The target was a bacterial Activator of Hsp90 ATPase homologue 1/2-like C-terminal domain-containing protein.

Target sequence: MPDHPDHTFQATRHIAAPPAQVFAALTDPARLARWWGPNGFTNEVSLCEMRPGGRWVFVMHGPDGRAYPNENVFETLTPPQADHPDQPAQFVVRHVGAPLFRLHLTLHADGAGTRVEWAQVFDSAEVAAQLAALVVPANAQNLNRLSAEVLGAAPP

Starting antibody Fv, numbered sequentially along each chain (H: marks heavy, L: marks light, and target residues have no prefix): VH: QVQLVQSGAEVKKPGSSVKVSCKASGYTFTDSSISWVRQAPGQGLEYLGYINPRSGLTNYNEKFKGRVTITADKSTSTAYMELSSLRSEDTAVYYCARIKTDDGDDYGLDVWGQGTMVTVSS VL: DVVMTQSPLSLPVTLGQPASISCRSSQSLVEYNFKAHLNWFQQRPGQSPRRLIYKESNRSSGVPDRFSGSGSGTDFTLKISRVEAEDVGVYYCMQDSPFSSTFGQGTKLEIK

This is the structural model for those sequences.
Amino acid sequence: MPDHPDHTFQATRHIAAPPAQVFAALTDPARLARWWGPNGFTNEVSLCEMRPGGRWVFVMHGPDGRAYPNENVFETLTPPQADHPDQPAQFVVRHVGAPLFRLHLTLHADGAGTRVEWAQVFDSAEVAAQLAALVVPANAQNLNRLSAEVLGAAPP
Amino acid sequence: QVQLVQSGAEVKKPGSSVKVSCKASGYTFTDSSISWVRQAPGQGLEYLGYINPRSGLTNYNEKFKGRVTITADKSTSTAYMELSSLRSEDTAVYYCARIKTDDGDDYGLDVWGQGTMVTVSS
Amino acid sequence: DVVMTQSPLSLPVTLGQPASISCRSSQSLVEYNFKAHLNWFQQRPGQSPRRLIYKESNRSSGVPDRFSGSGSGTDFTLKISRVEAEDVGVYYCMQDSPFSSTFGQGTKLEIK
């Protein structure tokens, strides 16, 4: 739940799959590594402790081959609950290097599918403003890649 | 010694296409991307795009999207740039340049080809 | 798109004197995790461009130490501490990222 709208980037996406299938794509380390990042980025994972408080350490490789070391901590991993369909699933990661942010993915049941809410919350409004032109289209691309991973389609 | 050697000068008519080659030597071709930059007579440098030869991924300047195609042949360590629907304003020297990776501290267009003059005239 | 604006566009300099070239970006260049970096190139008359500076302040191999780069965010500077005859040419800044790359207009350095 973002408390800072001036340093938060939000997007939504409908995925034609149940929340449990979407959540599986977030929490299987091999699948997470396949869709994470904007178009053309790949991930070389050295550590992925998929649990609350676990570390996620990897190198992102850009489409030109450039390497970007990266580290996150998983903060919240709340699966969808069939007996509480009004309680969305939650996936929250803390980016522990610069720039500092949290990414919140909230999965709502939406008919037979899922409405994914993406909220990237930066610690600094100044940094968010500097990055907006890059981050907003990158988040849209990343949601397209998540959708393709869940649905078994080729990534865009 | 890292070297990029380009194909020779070309004279083309409006509406045709040109394909310029860039042969790389002195490094592992798939370890670095190849970019293309042009320079019209008396003008500045203008970025066209790049290819990553390992993955085949490309990135193009939006100004040229739809007219420019960048390819690579791993077996000959050669990148190509093809520009279609040529106009007189496409008259320029076309350069290839290596995009150095930042696996170390170094990054950018560190080695350039000698340039290829493409003249578009009727 | 990121626009790079150089000043001055023409720079006559007396041999042995310092020179300074400014480059400004329309958007901040971020160094962490979004690797838009600022590079400088020299193009001597009749030659291909040659990289002088990468990542704002690092000299490429073989570049004399009279060349230095500085700046961050939106404002960047190339300095030549003592101009020599072989420094004649056009200097370009370039923002450089995996998403896009953009050159400045160029600064023509001439000896008075």

All structures and outcomes here were computed rather than measured, so each statement about binding is a prediction drawn from a modelled interface.

## Round 1: H:Y50N

The substitution H:Y50N, in CDR-H2, was predicted to diminish binding relative to the starting design. The tyrosine had rested against P63 and D64, neighbours in a target loop. With asparagine there, the complex could not be modelled reliably, so the new contacts were unknown. Aromatic rings often pack well against proline, and a short polar amide probably could not replace that broad surface.

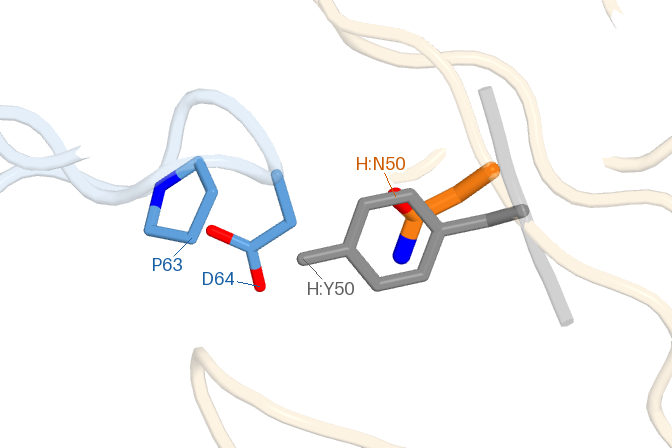
H:Y50N near target P63 and D64, with the old side chain in gray, the new one in orange and the target's residues in blue. Dashes in these pictures mark polar contacts in a single prediction; some don't hold up in repeat predictions, and the text doesn't count them.

## Round 2: H:Y50A

H:Y50A also came out behind the starting design in the prediction. Alanine reduced the side chain that had met P63 and D64 to a methyl group, and the variant's placement on the target was uncertain. Since a small nonpolar residue and a polar one had both lost ground, the missing ring seemed a likelier cause than the polarity of asparagine.

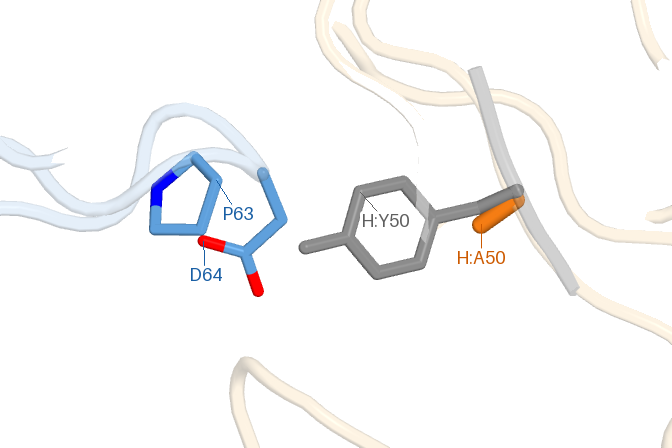
H:Y50A laid onto the earlier design's pose, beside target P63 and D64.

## Round 3: L:F34I

Predicted binding was essentially unchanged by L:F34I, in CDR-L1. The phenylalanine had touched L134 in a target helix, whereas isoleucine lay against F41 and Y68. One hydrophobic contact area appeared to have been traded for another of similar worth. The substitution was not kept.

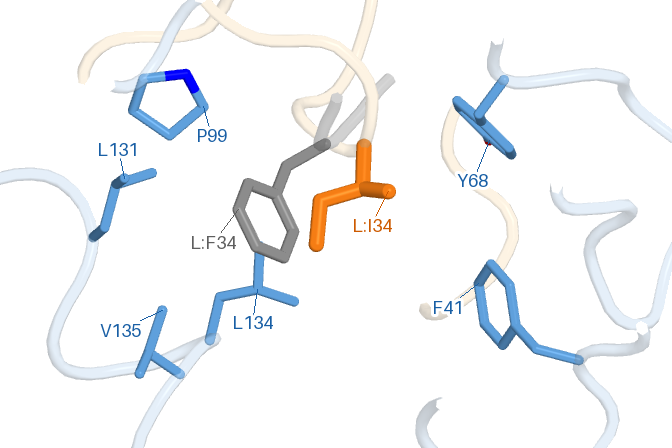
L:F34I among target F41, Y68, P99, L131, L134 and V135.

## Round 4: H:Y50L

With H:Y50L, predicted binding was weaker than for the starting design. No dependable arrangement emerged to show whether leucine could reach the tyrosine's partners, P63 and D64. Leucine is sizeable and hydrophobic, so the result suggested that those properties were not enough, and that the length, flat ring or hydroxyl of tyrosine mattered.

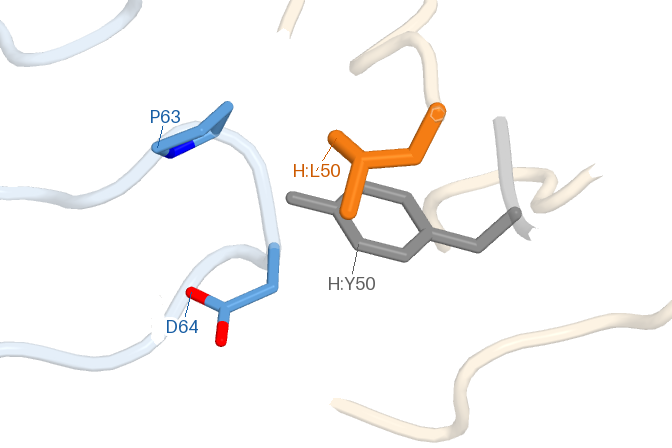
H:Y50L next to target P63 and D64.

## Round 5: L:F99S

L:F99S, in CDR-L3, brought a predicted loss. The phenylalanine had nestled against P38, F41 and L134, a nonpolar patch formed by loop and helix residues. The serine variant's model was too uncertain for its contacts to be read, but a small polar side chain would be expected to cover such a patch poorly. The starting design remained the best design so far.

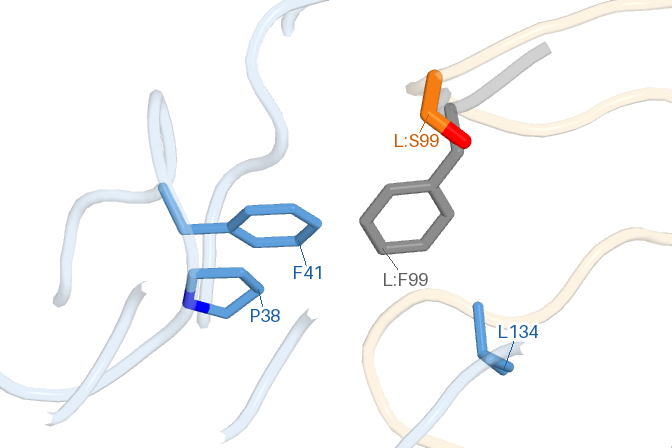
L:F99S with target P38, F41 and L134.

## Round 6: H:G104P

H:G104P, in CDR-H3, came out ahead in the prediction. Neither the glycine nor the proline touched the target consistently at this stage, so contacts did not explain the gain. Glycine allows many backbone shapes and proline very few, and one possibility was that a stiffer loop favored a shape suited to the target. The substitution was carried forward.

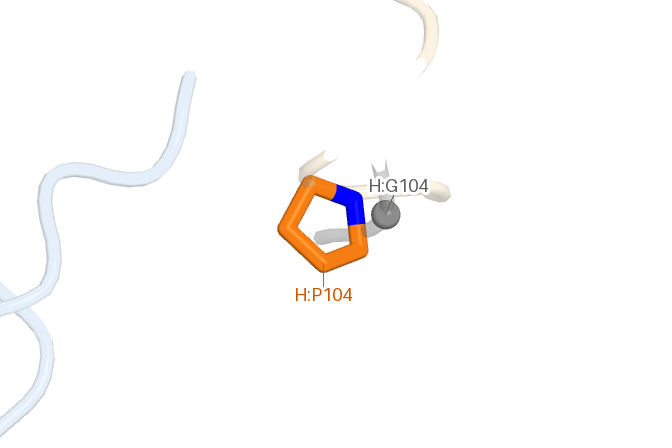
H:G104P with the old binder laid onto the new pose and no target residue near enough to be drawn.

## Round 7: H:Y107Q

Added to the proline variant, H:Y107Q in CDR-H3 was predicted to boost binding. The tyrosine had leaned on R66 in a target strand. Glutamine kept that contact, extended it to A67 and formed a hydrogen bond with the A67 backbone, while H:I99 also came to lie against R66.

A flexible side chain ending in an amide can donate or accept hydrogen bonds, which plausibly suited the available backbone of this strand. The design with H:G104P + H:Y107Q became the best design so far.

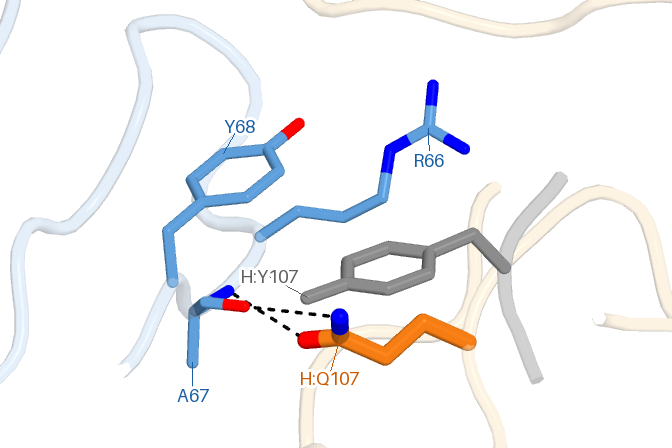
H:Y107Q alongside target R66, A67 and Y68.

## Round 8: H:Y50I

H:Y50I produced a large predicted loss against the best design so far and was discarded. Where tyrosine had spanned P63 and D64, isoleucine reached only D64. Elsewhere, H:N52 lost its packing against D64, and L:Y32 parted from L134. The shorter, branched side chain may have supported the target loop less well and so unsettled the fit of both antibody chains.

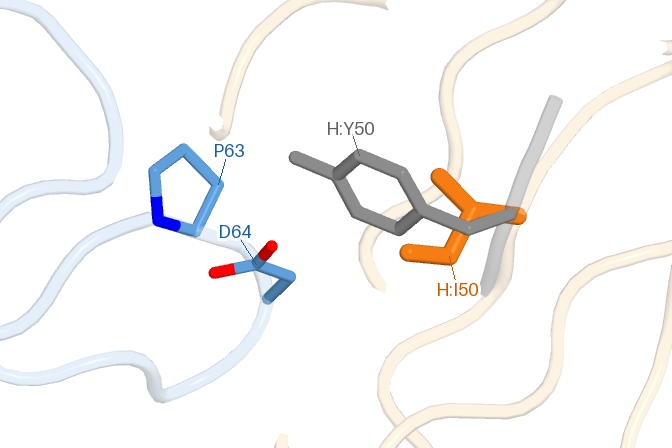
H:Y50I beside target P63 and D64.

## Round 9: L:E31K

The charge reversal L:E31K, in CDR-L1, came out about level in the prediction. Glutamate had touched V127, whereas lysine found no lasting partner. Nearby, L:K35 gained contact with L131, and L:Y32 met A98 while leaving L134. These shifts may have offset one another, and nothing pointed to a strong charge preference at this position. The glutamate stayed.

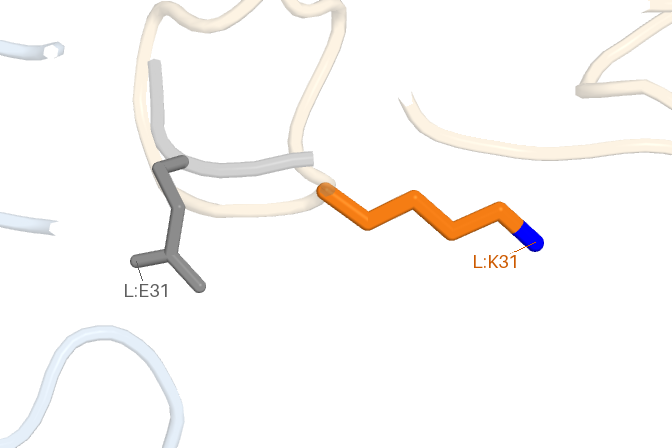
L:E31K with the old binder laid onto the new pose, where no target residue lies close enough to be shown.

## Round 10: L:P98A

L:P98A, in CDR-L3, made little difference to predicted binding. In the best design so far, the proline sat against F41 and Y68, while the alanine met P63 instead. Either compact nonpolar residue seemed able to find a useful surface here. With no advantage to the change, proline was retained.

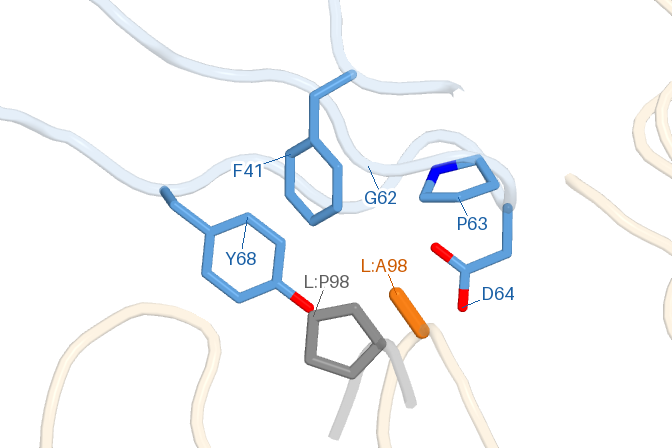
L:P98A amid target F41, G62, P63, D64 and Y68.

## Round 11: H:I99G

Predicted binding was far weaker with H:I99G, in CDR-H3. The isoleucine had packed against R66 since round 7, and without it the antibody could not be placed on the target with confidence. Although arginine is charged at its tip, its hydrocarbon stem offers a surface for nonpolar side chains. Glycine may have removed such packing, loosened the base of the loop, or both. The isoleucine was kept.

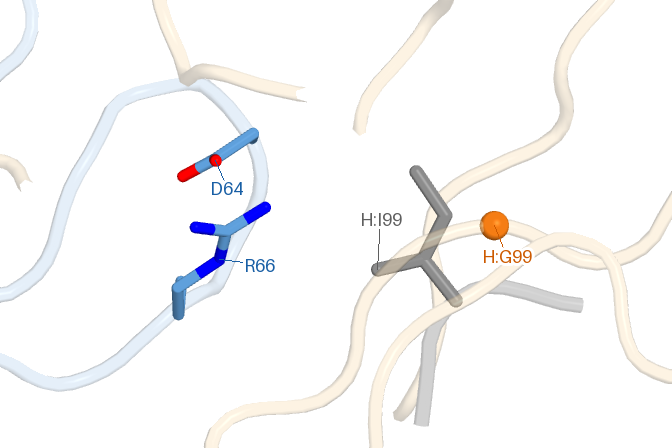
H:I99G near target D64 and R66.

## Round 12: H:S55G

H:S55G, in CDR-H2, was roughly neutral in the prediction and was not adopted. The serine had only grazed P63, and glycine made no persistent contact. L:Y32 again lost touch with L134. That contact had now vanished twice without a clear penalty, which made it an unlikely sole cause of the large loss in round 8.

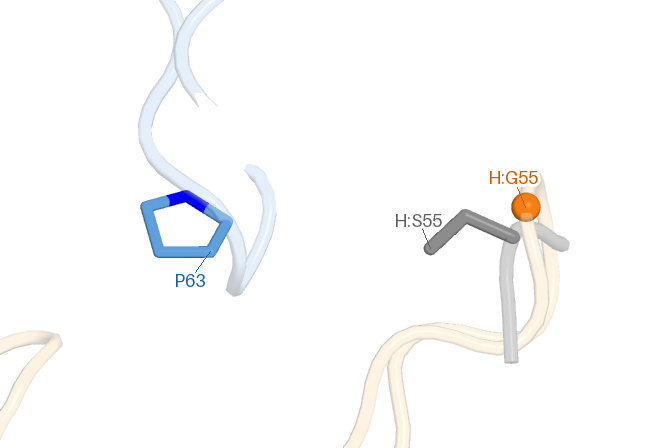
H:S55G with target P63.

## Round 13: H:Y50V + L:S28H

The pair H:Y50V + L:S28H came out behind the best design so far in the prediction. Valine, like isoleucine before it, kept D64 but lost P63. In CDR-L1, histidine settled against the helix residue Q130, which serine had merely brushed.

The surrounding contacts shifted too. H:N52 lost its hydrogen bond to the P63 backbone, and both it and H:S33 stopped packing against D64. In exchange, H:N52 met G65, H:N59 met P63, and the backbone of H:Q107 formed a hydrogen bond with R66. Earlier rounds made removal of the tyrosine the likelier cause of the loss, but neither substitution was tested alone. Both were dropped.

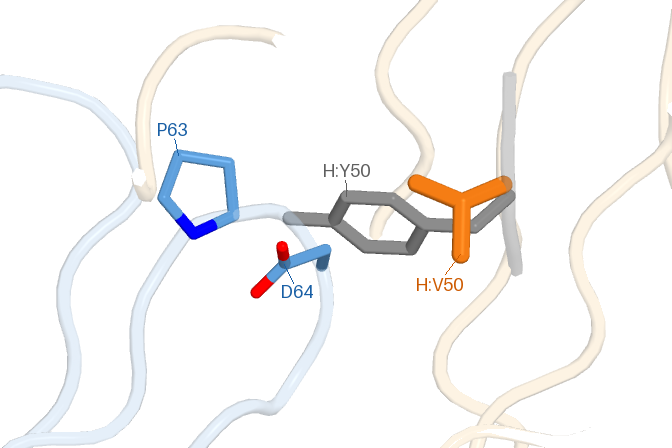
H:Y50V by target P63 and D64, with the old binder laid onto the new pose.

## Round 14: H:L57I + L:N33I

H:L57I + L:N33I gave a predicted gain, and both substitutions were kept. In CDR-H2, isoleucine touched P63 just as leucine had. In CDR-L1, the asparagine had rested on the loop residue P99, whereas isoleucine lay across the strand residues M60, N70, H95 and F101. Its neighbour L:Y32 gained packing against F101 and F122, along with a hydrogen bond to Q120.

A branched hydrophobic side chain plausibly suited a surface containing methionine and phenylalanine. The new contacts clustered around CDR-L1, but because the substitutions arrived together, the gain could not be assigned to either one.

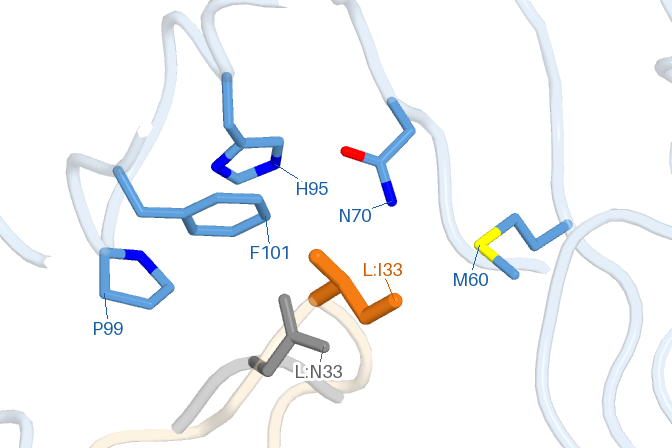
L:N33I among target M60, N70, H95, P99 and F101.

## The final design

The best design overall carried H:L57I + H:G104P + H:Y107Q + L:N33I, and its predicted binding was far stronger than that of the starting design. Its interface was modelled with confidence.

Final sequence: VH: QVQLVQSGAEVKKPGSSVKVSCKASGYTFTDSSISWVRQAPGQGLEYLGYINPRSGITNYNEKFKGRVTITADKSTSTAYMELSSLRSEDTAVYYCARIKTDDPDDQGLDVWGQGTMVTVSS VL: DVVMTQSPLSLPVTLGQPASISCRSSQSLVEYIFKAHLNWFQQRPGQSPRRLIYKESNRSSGVPDRFSGSGSGTDFTLKISRVEAEDVGVYYCMQDSPFSSTFGQGTKLEIK

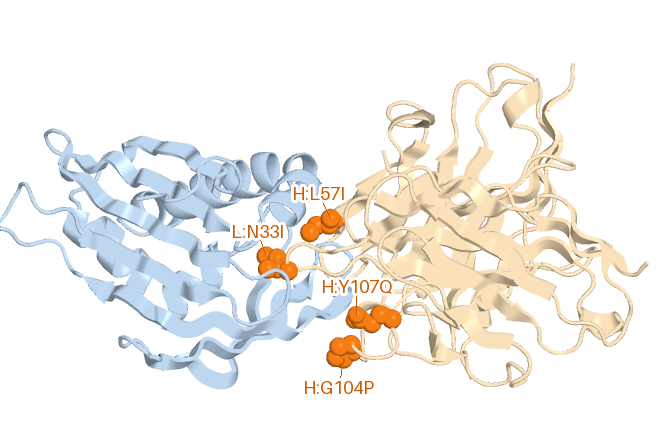
The whole final complex, with the target in pale blue, the binder in pale orange and the side chains that differ from the start as orange spheres.

## What this target wants from a binder

The predictions favored a heavy chain that held the target's P63 to A67 stretch through close packing and hydrogen bonds to its backbone. In the final model, the polar side chains of H:N52, H:S33 and H:Q107 bonded to the backbones of P63, D64 and A67, respectively. H:Y50 lay against D64 and H:I57 against P63. Target R66 was met by H:I99, H:T101 and H:Q107, and formed a salt bridge with the acidic L:D96. The rigid H:P104, which had no partner when introduced, now rested on A67 and P69.

On the light chain, the predictions favored hydrophobic and aromatic side chains. L:I33 covered the strand surface around M60 and F101, while L:Y32 reached from F101 and F122 to the helix residues L131, L134 and V135 and bonded to Q120. L:F34, L:P98 and L:F99 shared the patch around F41 and Y68.

The changes to avoid, by these predictions, were replacing H:Y50 with a smaller nonaromatic residue, stripping H:I99 to glycine and making L:F99 small and polar. H:S55, L:E31, L:F34 and L:P98 each tolerated the one substitution tried, without benefit. The preference for aromatic rings depended on position: tyrosine was favored at H:50, but at H:107 the predictions preferred a glutamine that could bond to the target's backbone.